# Substitutions in a nanobody designed against holo-ACP synthase

Target, holo-ACP synthase from Neisseriaceae: MIYGIGTDLVRIDRIAKMCKSYGGNAVAKKILSRVEALEWPSATNPVTFLAKRFAAKEAFAKAVHTGLRSPVTLRHIGIGHNALGRPEFILEKPLAQWIEEKNIGSIHLSLSDEDNHIIAFVVAEYAK

Starting nanobody, numbered sequentially like the target: EVQLVESGGGLVQPGGSLRLSCVGSGRLDSSYTNGWYRQAPGQEPEFLARIDTGGSIDYADSVKGRFTISRDLAKSTVYLQMDYLKPEDTAVYYCNAITYRGYYVAWGQGTQVTVSS

Co-folded model of the target and the binder:
């Protein structure tokens, strides 16, 4: 049973402009979780790396009905990749506990990009 | 829920060796990815080594050939063998465990390693 759905559409050049204005490392500190910060120095396309994660986290926040409000924060929502190379959420403990308290189970992520745009699609299920 | 505790840090001379342990209070099995990371004062955190669910191992270039990650699932323990230690290896060392079954990452509290004459 679906708990919620969230989508977000992000222009890549919007993120590029932020990186140019504030510095890429400063933007990364605002957007990235701890797990993602460890991957950040080796990102081959830093702007796209940030844009994909930002879109995914916005979509997550919509899918759980809170927007980005504690404990649903950019720092607590991480994105990793499974053995098949598919993106999956990796949550910090405060958010994972909150997710369990809300009776939320599986949270699915799909990302697509073309030209200057990233779309993130998130489906949250009730716990079974 | 897995809780992780690192141990085995301490003061060591340059060229020396240390073996770090990371013990899980819950059951660590092959469904976890385990990693070691470090952070020196005023520095960004640095990835060191990872062993994934399939047993594949990855190392940072900075430690390849000197550090070895392993795990003993029967003991719910992840190890980092560190050889030929240098002063620049001085940092707090952290382990983590990531499972995709609960979309969860657990971090240890860290153990200090100091390489100094």
């Amino acid at each position: 049973m679906i708990y919620g759905i969230g989508t977000d559409l992000v222009r890549i050049d919007r993120i590029a402009k932020m990186c140019k204005s504030y510095g890429g490392n400063a933007v990364a500190k605002k957007i990235l979780s701890r797990v993602e910060a460890l991957e950040w120095p080796s990102a081959t396309n830093p702007v796209t790396f940030l844009a994909k994660r930002f879109a995914a986290k916005e979509a997550f926040a919509k899918a759980v009905h809170t927007g980005l409000r504690s404990p649903v924060t950019l720092r607590h929502i991480g994105i990793g990749h499974n053995a098949l190379g598919r993106p999956e959420f990796i949550l910090e403990k405060p958010l994972a506990q909150w997710i369990e308290e809300k009776n939320i189970g599986s949270i699915h992520l799909s990302l697509s990009d073309e030209d200057n745009h990233i779309i993130a699609f998130v489906v949250a299920e009730y716990a079974k | 829920e897995v809780q992780l505790v690192e141990s085995g840090g301490g003061l060591v001379q340059p060229g020396g060796s240390l073996r770090l342990s990371c013990v899980g209070s819950g059951r660590l099995d092959s469904s976890y990815t385990n990693g070691w990371y470090r952070q020196a004062p005023g520095q960004e955190p640095e990835f060191l080594a990872r062993i994934d669910t399939g047993g594949s191992i990855d190392y940072a270039d900075s430690v390849k050939g000197r550090f070895t990650i392993s795990r003993d699932l029967a003991k719910s323990t992840v190890y980092l063998q560190m050889d030929y230690l240098k002063p620049e290896d001085t940092a707090v060392y952290y382990c983590n465990a990531i499972t995709y079954r609960g979309y969860y990452v657990a971090w240890g509290q860290g153990t200090q390693v100091t390489v100094s004459s």

All structures and outcomes here are computed predictions, and none has been measured in the laboratory.

## Step 1: Positions 98, 103 and 105

The interaction between the target and the I98->V, Y103->L, V105->Y variant is predicted to suffer. In the starting binder, these CDR3 residues lie along a target strand: I98 rests on target I90, while Y103 and V105 form backbone hydrogen bonds with target L91. V105 also fits against target V35, I90 and E92, where a tyrosine may be too bulky. The variant has no reliable pose, so the starting design remains the incumbent.

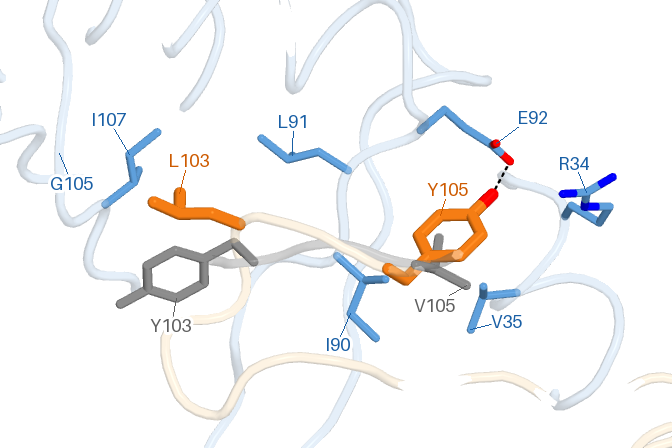
Y103->L and V105->Y near target V35, I90, L91 and E92, with old side chains gray, new ones orange and target residues blue. The close-ups each come from a single predicted structure, whose polar contacts are dashed; the text counts only contacts that most of the models share.

## Step 2: Positions 98, 103 and 104

The I98->T, Y103->F, Y104->E mutant is expected to bind the target less avidly than the incumbent. Threonine offers target I90 less nonpolar surface, phenylalanine drops the hydroxyl at 103, and glutamate replaces a ring that lies against target K93 and A96. A salt bridge to that lysine is conceivable, but no dependable pose emerges to show one.

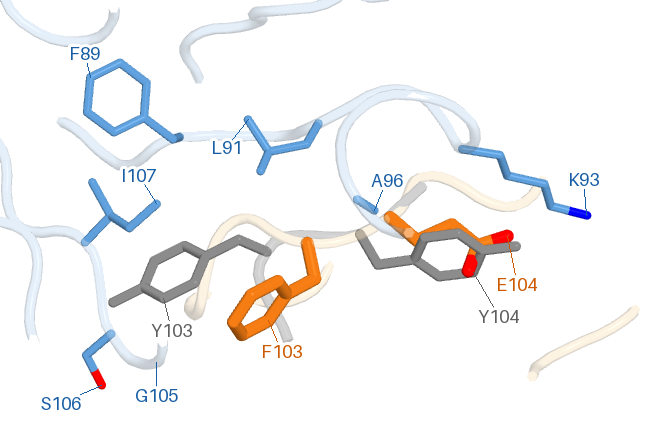
Y103->F and Y104->E beside target L91, K93, A96 and S106.

## Step 3: Positions 98 and 104

After I98->S and Y104->F, the binder is predicted to bind more loosely, and its placement is uncertain. Position 104 keeps its ring, while serine removes most of the side chain covering target I90. Every losing variant so far shrinks binder I98, which suggests that its hydrophobic bulk matters, although it never changes alone.

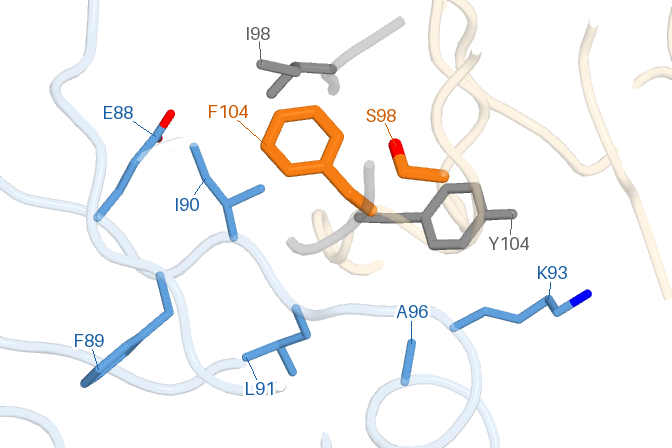
Y104->F and I98->S near target I90, K93 and A96.

## Step 4: Positions 54 and 100

If you make G54->R and Y100->F in this binder, predicted binding to the target goes up sharply. In CDR2, G54 has no lasting contact, whereas arginine reaches A83 in a target loop. In CDR3, F100 keeps the tyrosine's contacts with target E88 and I90 and adds N82. Without a hydroxyl to accommodate, the ring may settle more easily against these strands. Either substitution could drive the gain, and both enter the new incumbent.

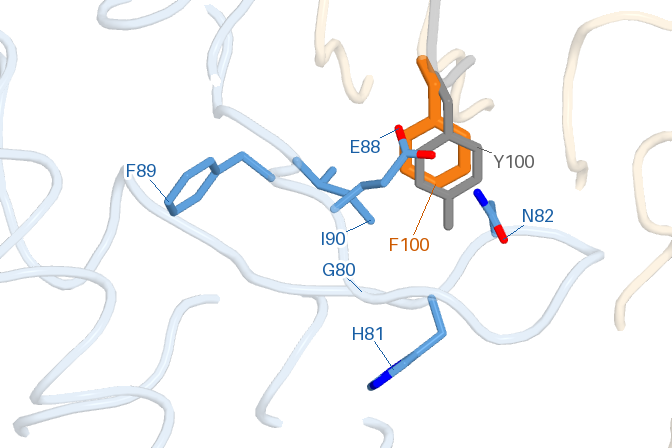
Y100->F against target N82, E88 and I90.

## Step 5: Positions 100 and 102

It is through F100->Y and G102->L that the binder is next modified, and its predicted affinity falls steeply. The hydroxyl returns to the ring that sits on target N82, E88 and I90. Binder G102 has no persistent contact, but glycine may permit a CDR3 bend that leucine resists. With no trustworthy pose, these explanations cannot be separated.

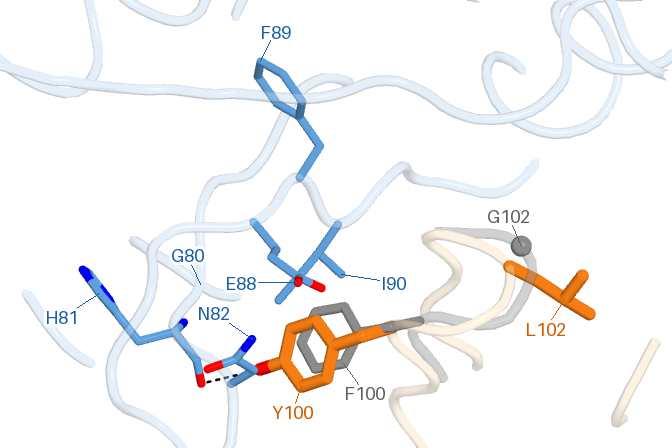
F100->Y and G102->L, shown with target N82, E88 and I90.

## Step 6: Positions 56 and 103

From what the model says, S56->N with Y103->Q likely enhances binding greatly. Position 56, in CDR2, stays clear of the target. In the incumbent, Y103 lies against target F89, L91, S106 and I107. Glutamine gives up that packing but keeps the hydrogen bonds to the backbones of L91 and I107. Its slim, flexible amide may suit exposed strand backbone better than a ring, though the contacts alone do not explain the gain. Both substitutions are carried forward.

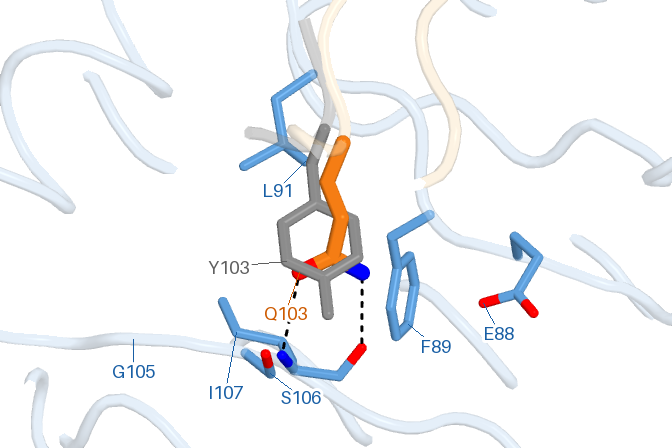
Y103->Q beside target F89, L91, S106 and I107.

## Step 7: Positions 53 and 104

The modelled interaction between the target and the T53->N, Y104->W variant suffers badly. In the incumbent, binder T53 only grazes target A83, and Y104 just brushes target I90, L91 and A96. Larger side chains might seem able to close those gaps, yet the variant finds no convincing pose. Such light contacts do not account for so large a loss.

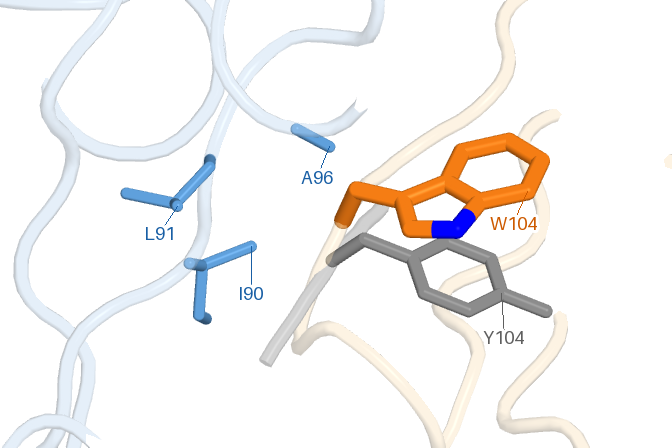
Y104->W near target I90, L91 and A96.

## Step 8: Positions 53, 100 and 103

The T53->S, F100->Y, Q103->Y mutant is predicted to bind far less avidly than the incumbent. Binder F100 by now spans target G80, H81, N82, E88 and I90, whereas Y100 holds no stable contact, and S53 loses the light touch on A83. Y103 gains a hydrogen bond to target E88 and packs against E88 and F89, but loses the bond to I107.

Elsewhere, binder E1 packs against target K93, but the salt bridge from binder E44 to target K29 disappears, as does the contact of binder I98 with target V35. The whole nanobody seems to sit differently.

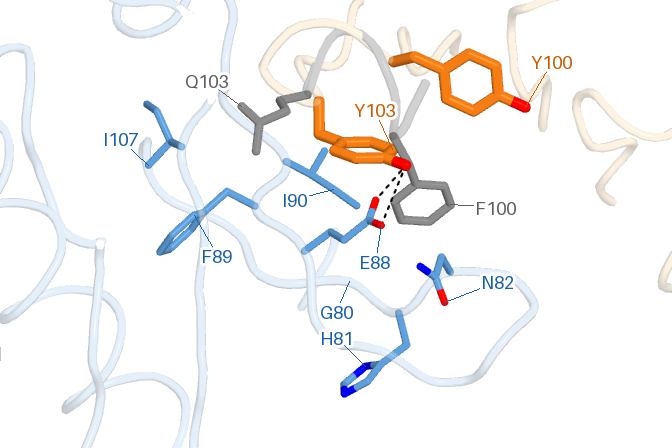
Q103->Y and F100->Y among target H81, E88, F89, I90 and I107.

## Step 9: Positions 100 and 103

After F100->Y and Q103->I, the binder is expected to bind much more loosely. Isoleucine can still make backbone hydrogen bonds, but its branched, nonpolar side chain has none to offer the target backbone around I107. The hydroxyl at 100 may also disturb the fit on target G80 to N82. The pose is too uncertain to confirm either idea.

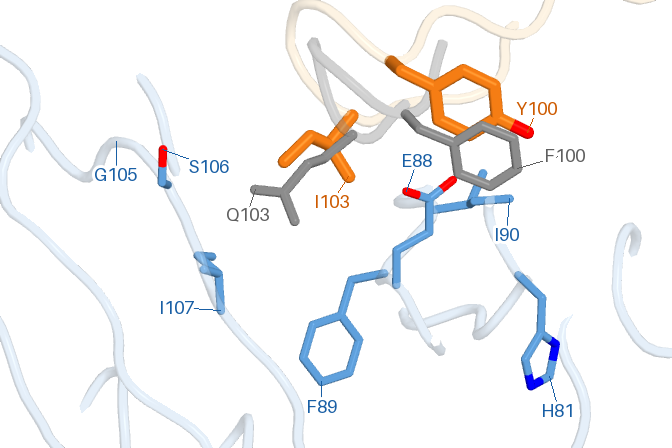
Q103->I and F100->Y near target H81, E88, I90 and I107.

## Step 10: Positions 54 and 100

If you make R54->Y and F100->L, predicted binding goes down sharply, with no well-defined complex. Tyrosine replaces the flexible, charged side chain resting on target A83. Leucine keeps position 100 hydrophobic but lacks the broad, flat face that phenylalanine spreads from target G80 to I90, so shape may matter here as well as hydrophobicity.

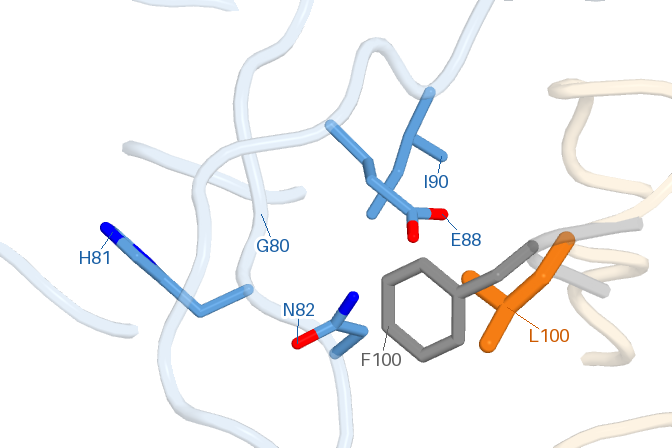
F100->L against target G80, H81, N82, E88 and I90.

## Step 11: Positions 28 and 103

With L28->I and Q103->Y, the binder's computed affinity falls a long way. Position 28, in CDR1, makes no regular contact in either form. Y103 keeps the hydrogen bonds to target L91 and I107 and regains packing on F89, L91, S106 and I107, so the contacts fail to explain the loss. Together with step 6, this points to a preference for glutamine, though an indirect effect of L28->I remains possible. More contact need not mean a better design.

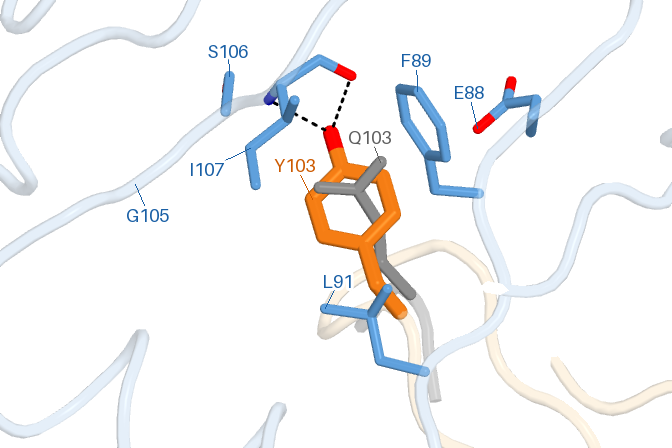
Q103->Y beside target F89, L91, S106 and I107.

## Step 12: Positions 54 and 105

According to the model, R54->L with V105->E likely diminishes binding severely. Leucine shortens the reach toward target A83. Glutamate puts a negative charge where valine nestles against target V35 and I90, close to the acidic E92. Partial burial and charge repulsion are plausible costs, but the variant yields no credible pose in which to check them.

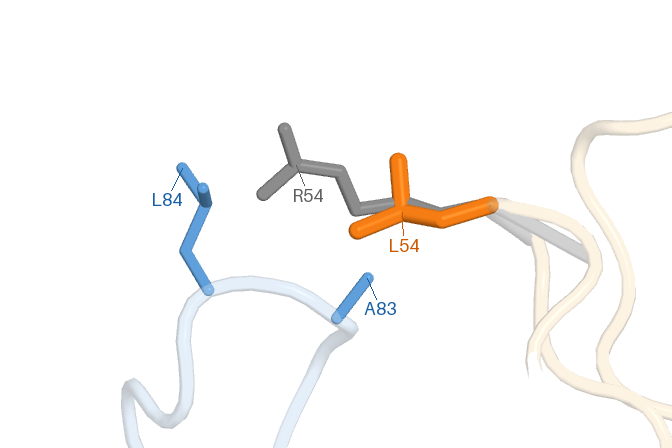
R54->L near target A83 and L84, with the variant laid onto the earlier design's pose.

## Step 13: Positions 52, 100 and 104

The interaction between the target and the D52->S, F100->N, Y104->N variant is expected to suffer greatly, and the binding pose is unresolved. Binder D52 only skims target A83, and Y104 is similarly peripheral. F100->N is the likeliest cause, since a small polar amide can hardly cover the patch between target G80 and I90, but all three substitutions may contribute.

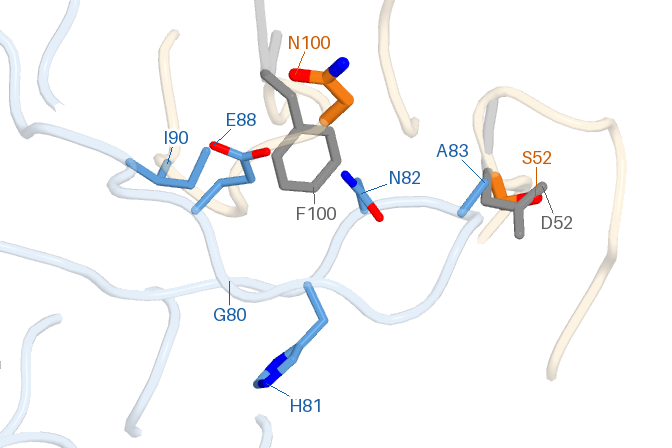
F100->N and D52->S near target N82, A83, E88 and I90, with the variant superimposed on the earlier design's pose.

## Step 14: Positions 53 and 104

The T53->N, Y104->F mutant is predicted to bind much less avidly than the incumbent. Again, the faint contacts with target A83, I90, L91 and A96 offer little explanation, and the model cannot place the variant securely. T53->N is shared with step 7 and Y104->F with step 3, so either could be harmful, perhaps by altering the binder's own loops.

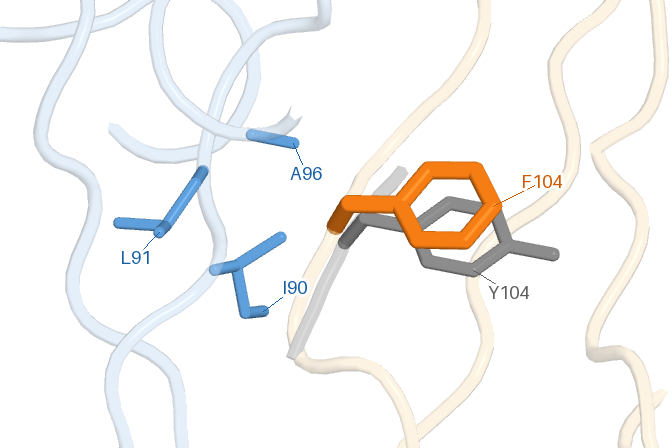
Y104->F alongside target I90, L91 and A96.

## Step 15: Positions 57, 58 and 99

After I57->L, D58->N and T99->N, the binder is predicted to bind more tightly. The CDR2 positions 57 and 58 have no sustained target contact before or after, and CDR3 position 99 still only grazes target I90. The contacts at these positions leave the gain unexplained, though removing the charge at 58 or adjusting loop shape might help. All three substitutions join the incumbent, in which binder Q103 also packs against target I107.

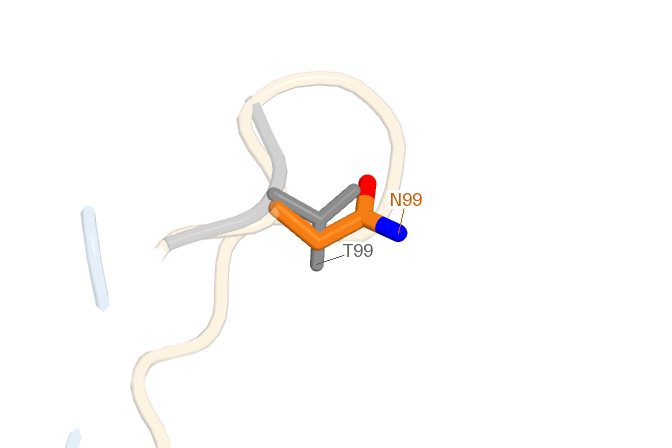
T99->N, with no target residue near enough to be drawn.

## Step 16: Positions 100, 103 and 104

If you make F100->Y, Q103->V and Y104->M, predicted binding drops steeply. Valine is short and nonpolar, a poor substitute for the glutamine that reaches target I107. Methionine removes the ring near target A96, and tyrosine again adds a hydroxyl at 100. No firm pose results, and the loss belongs to the combination.

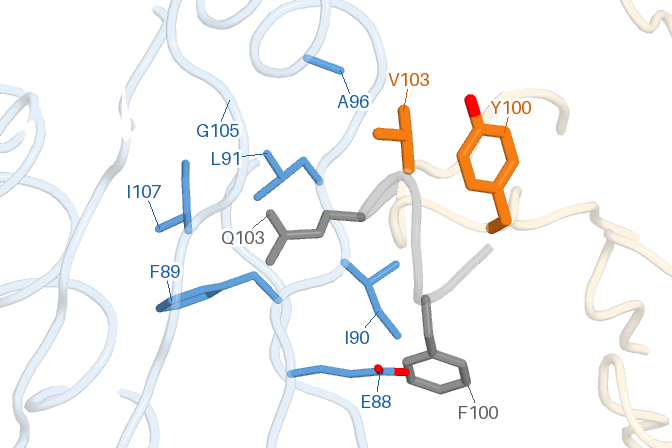
Q103->V and F100->Y near target E88, I90, L91 and I107.

## Step 17: Positions 54, 100 and 103

It is through R54->G, F100->Y and Q103->Y that the binder regains three starting residues, and its predicted affinity falls sharply. G54 loses target A83. Y100 gains a hydrogen bond to the backbone of target H81, but its packing shrinks to E88 and I90. Y103 lies on target F89, L91 and S106 and keeps the backbone bond to L91, while losing its hold on I107. Binder I98 also leaves target V35. The new hydrogen bond apparently cannot offset these losses.

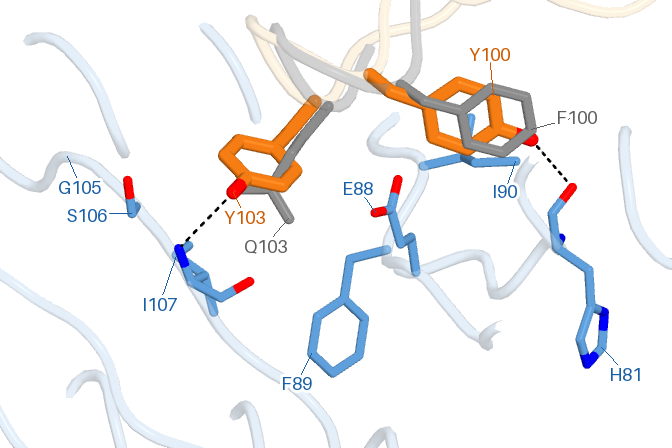
Q103->Y and F100->Y among target H81, E88, F89, I90 and I107.

## What this target wants from a binder

The best design is the incumbent from step 15, carrying G54->R, S56->N, I57->L, D58->N, T99->N, Y100->F and Y103->Q. Its interface is modelled with confidence, and it is predicted to bind far better than the start.

Final sequence: EVQLVESGGGLVQPGGSLRLSCVGSGRLDSSYTNGWYRQAPGQEPEFLARIDTRGNLNYADSVKGRFTISRDLAKSTVYLQMDYLKPEDTAVYYCNAINFRGQYVAWGQGTQVTVSS

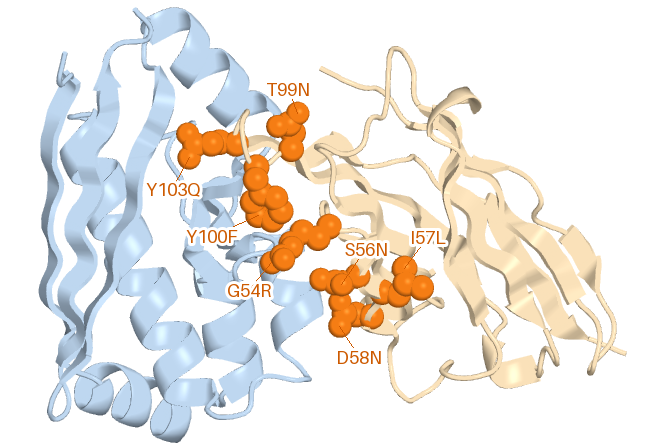
The final complex, with the target pale blue, the binder pale orange and side chains that differ from the start as orange spheres.

The predictions favor a CDR3 that pairs with the target strand at L91 through the backbones of binder residues 103 and 105. They favor nonpolar I98 and V105 over target V35 and I90, phenylalanine at 100 across target G80 to N82, E88 and I90, and glutamine at 103 reaching the backbone of target I107. From CDR2, R54 adds contact with target A83.

The framework, left unchanged throughout, supports this core. Binder Y37, F47 and W107 gather on the target helix around L38, with hydrogen bonds from Y37 to target R34 and from W107 to target E92. Binder E1 and E44 form salt bridges with target K93 and K29, respectively.

The predictions disfavor variants that shrink position 98, put bulk or charge at 105, or replace R54, F100 or Q103. Variants that alter the lightly touching T53 or Y104 also fare poorly. Since every substitution comes with others, these preferences are inferences, best supported for F100 and Q103, where returning to tyrosine repeatedly accompanies a large predicted loss.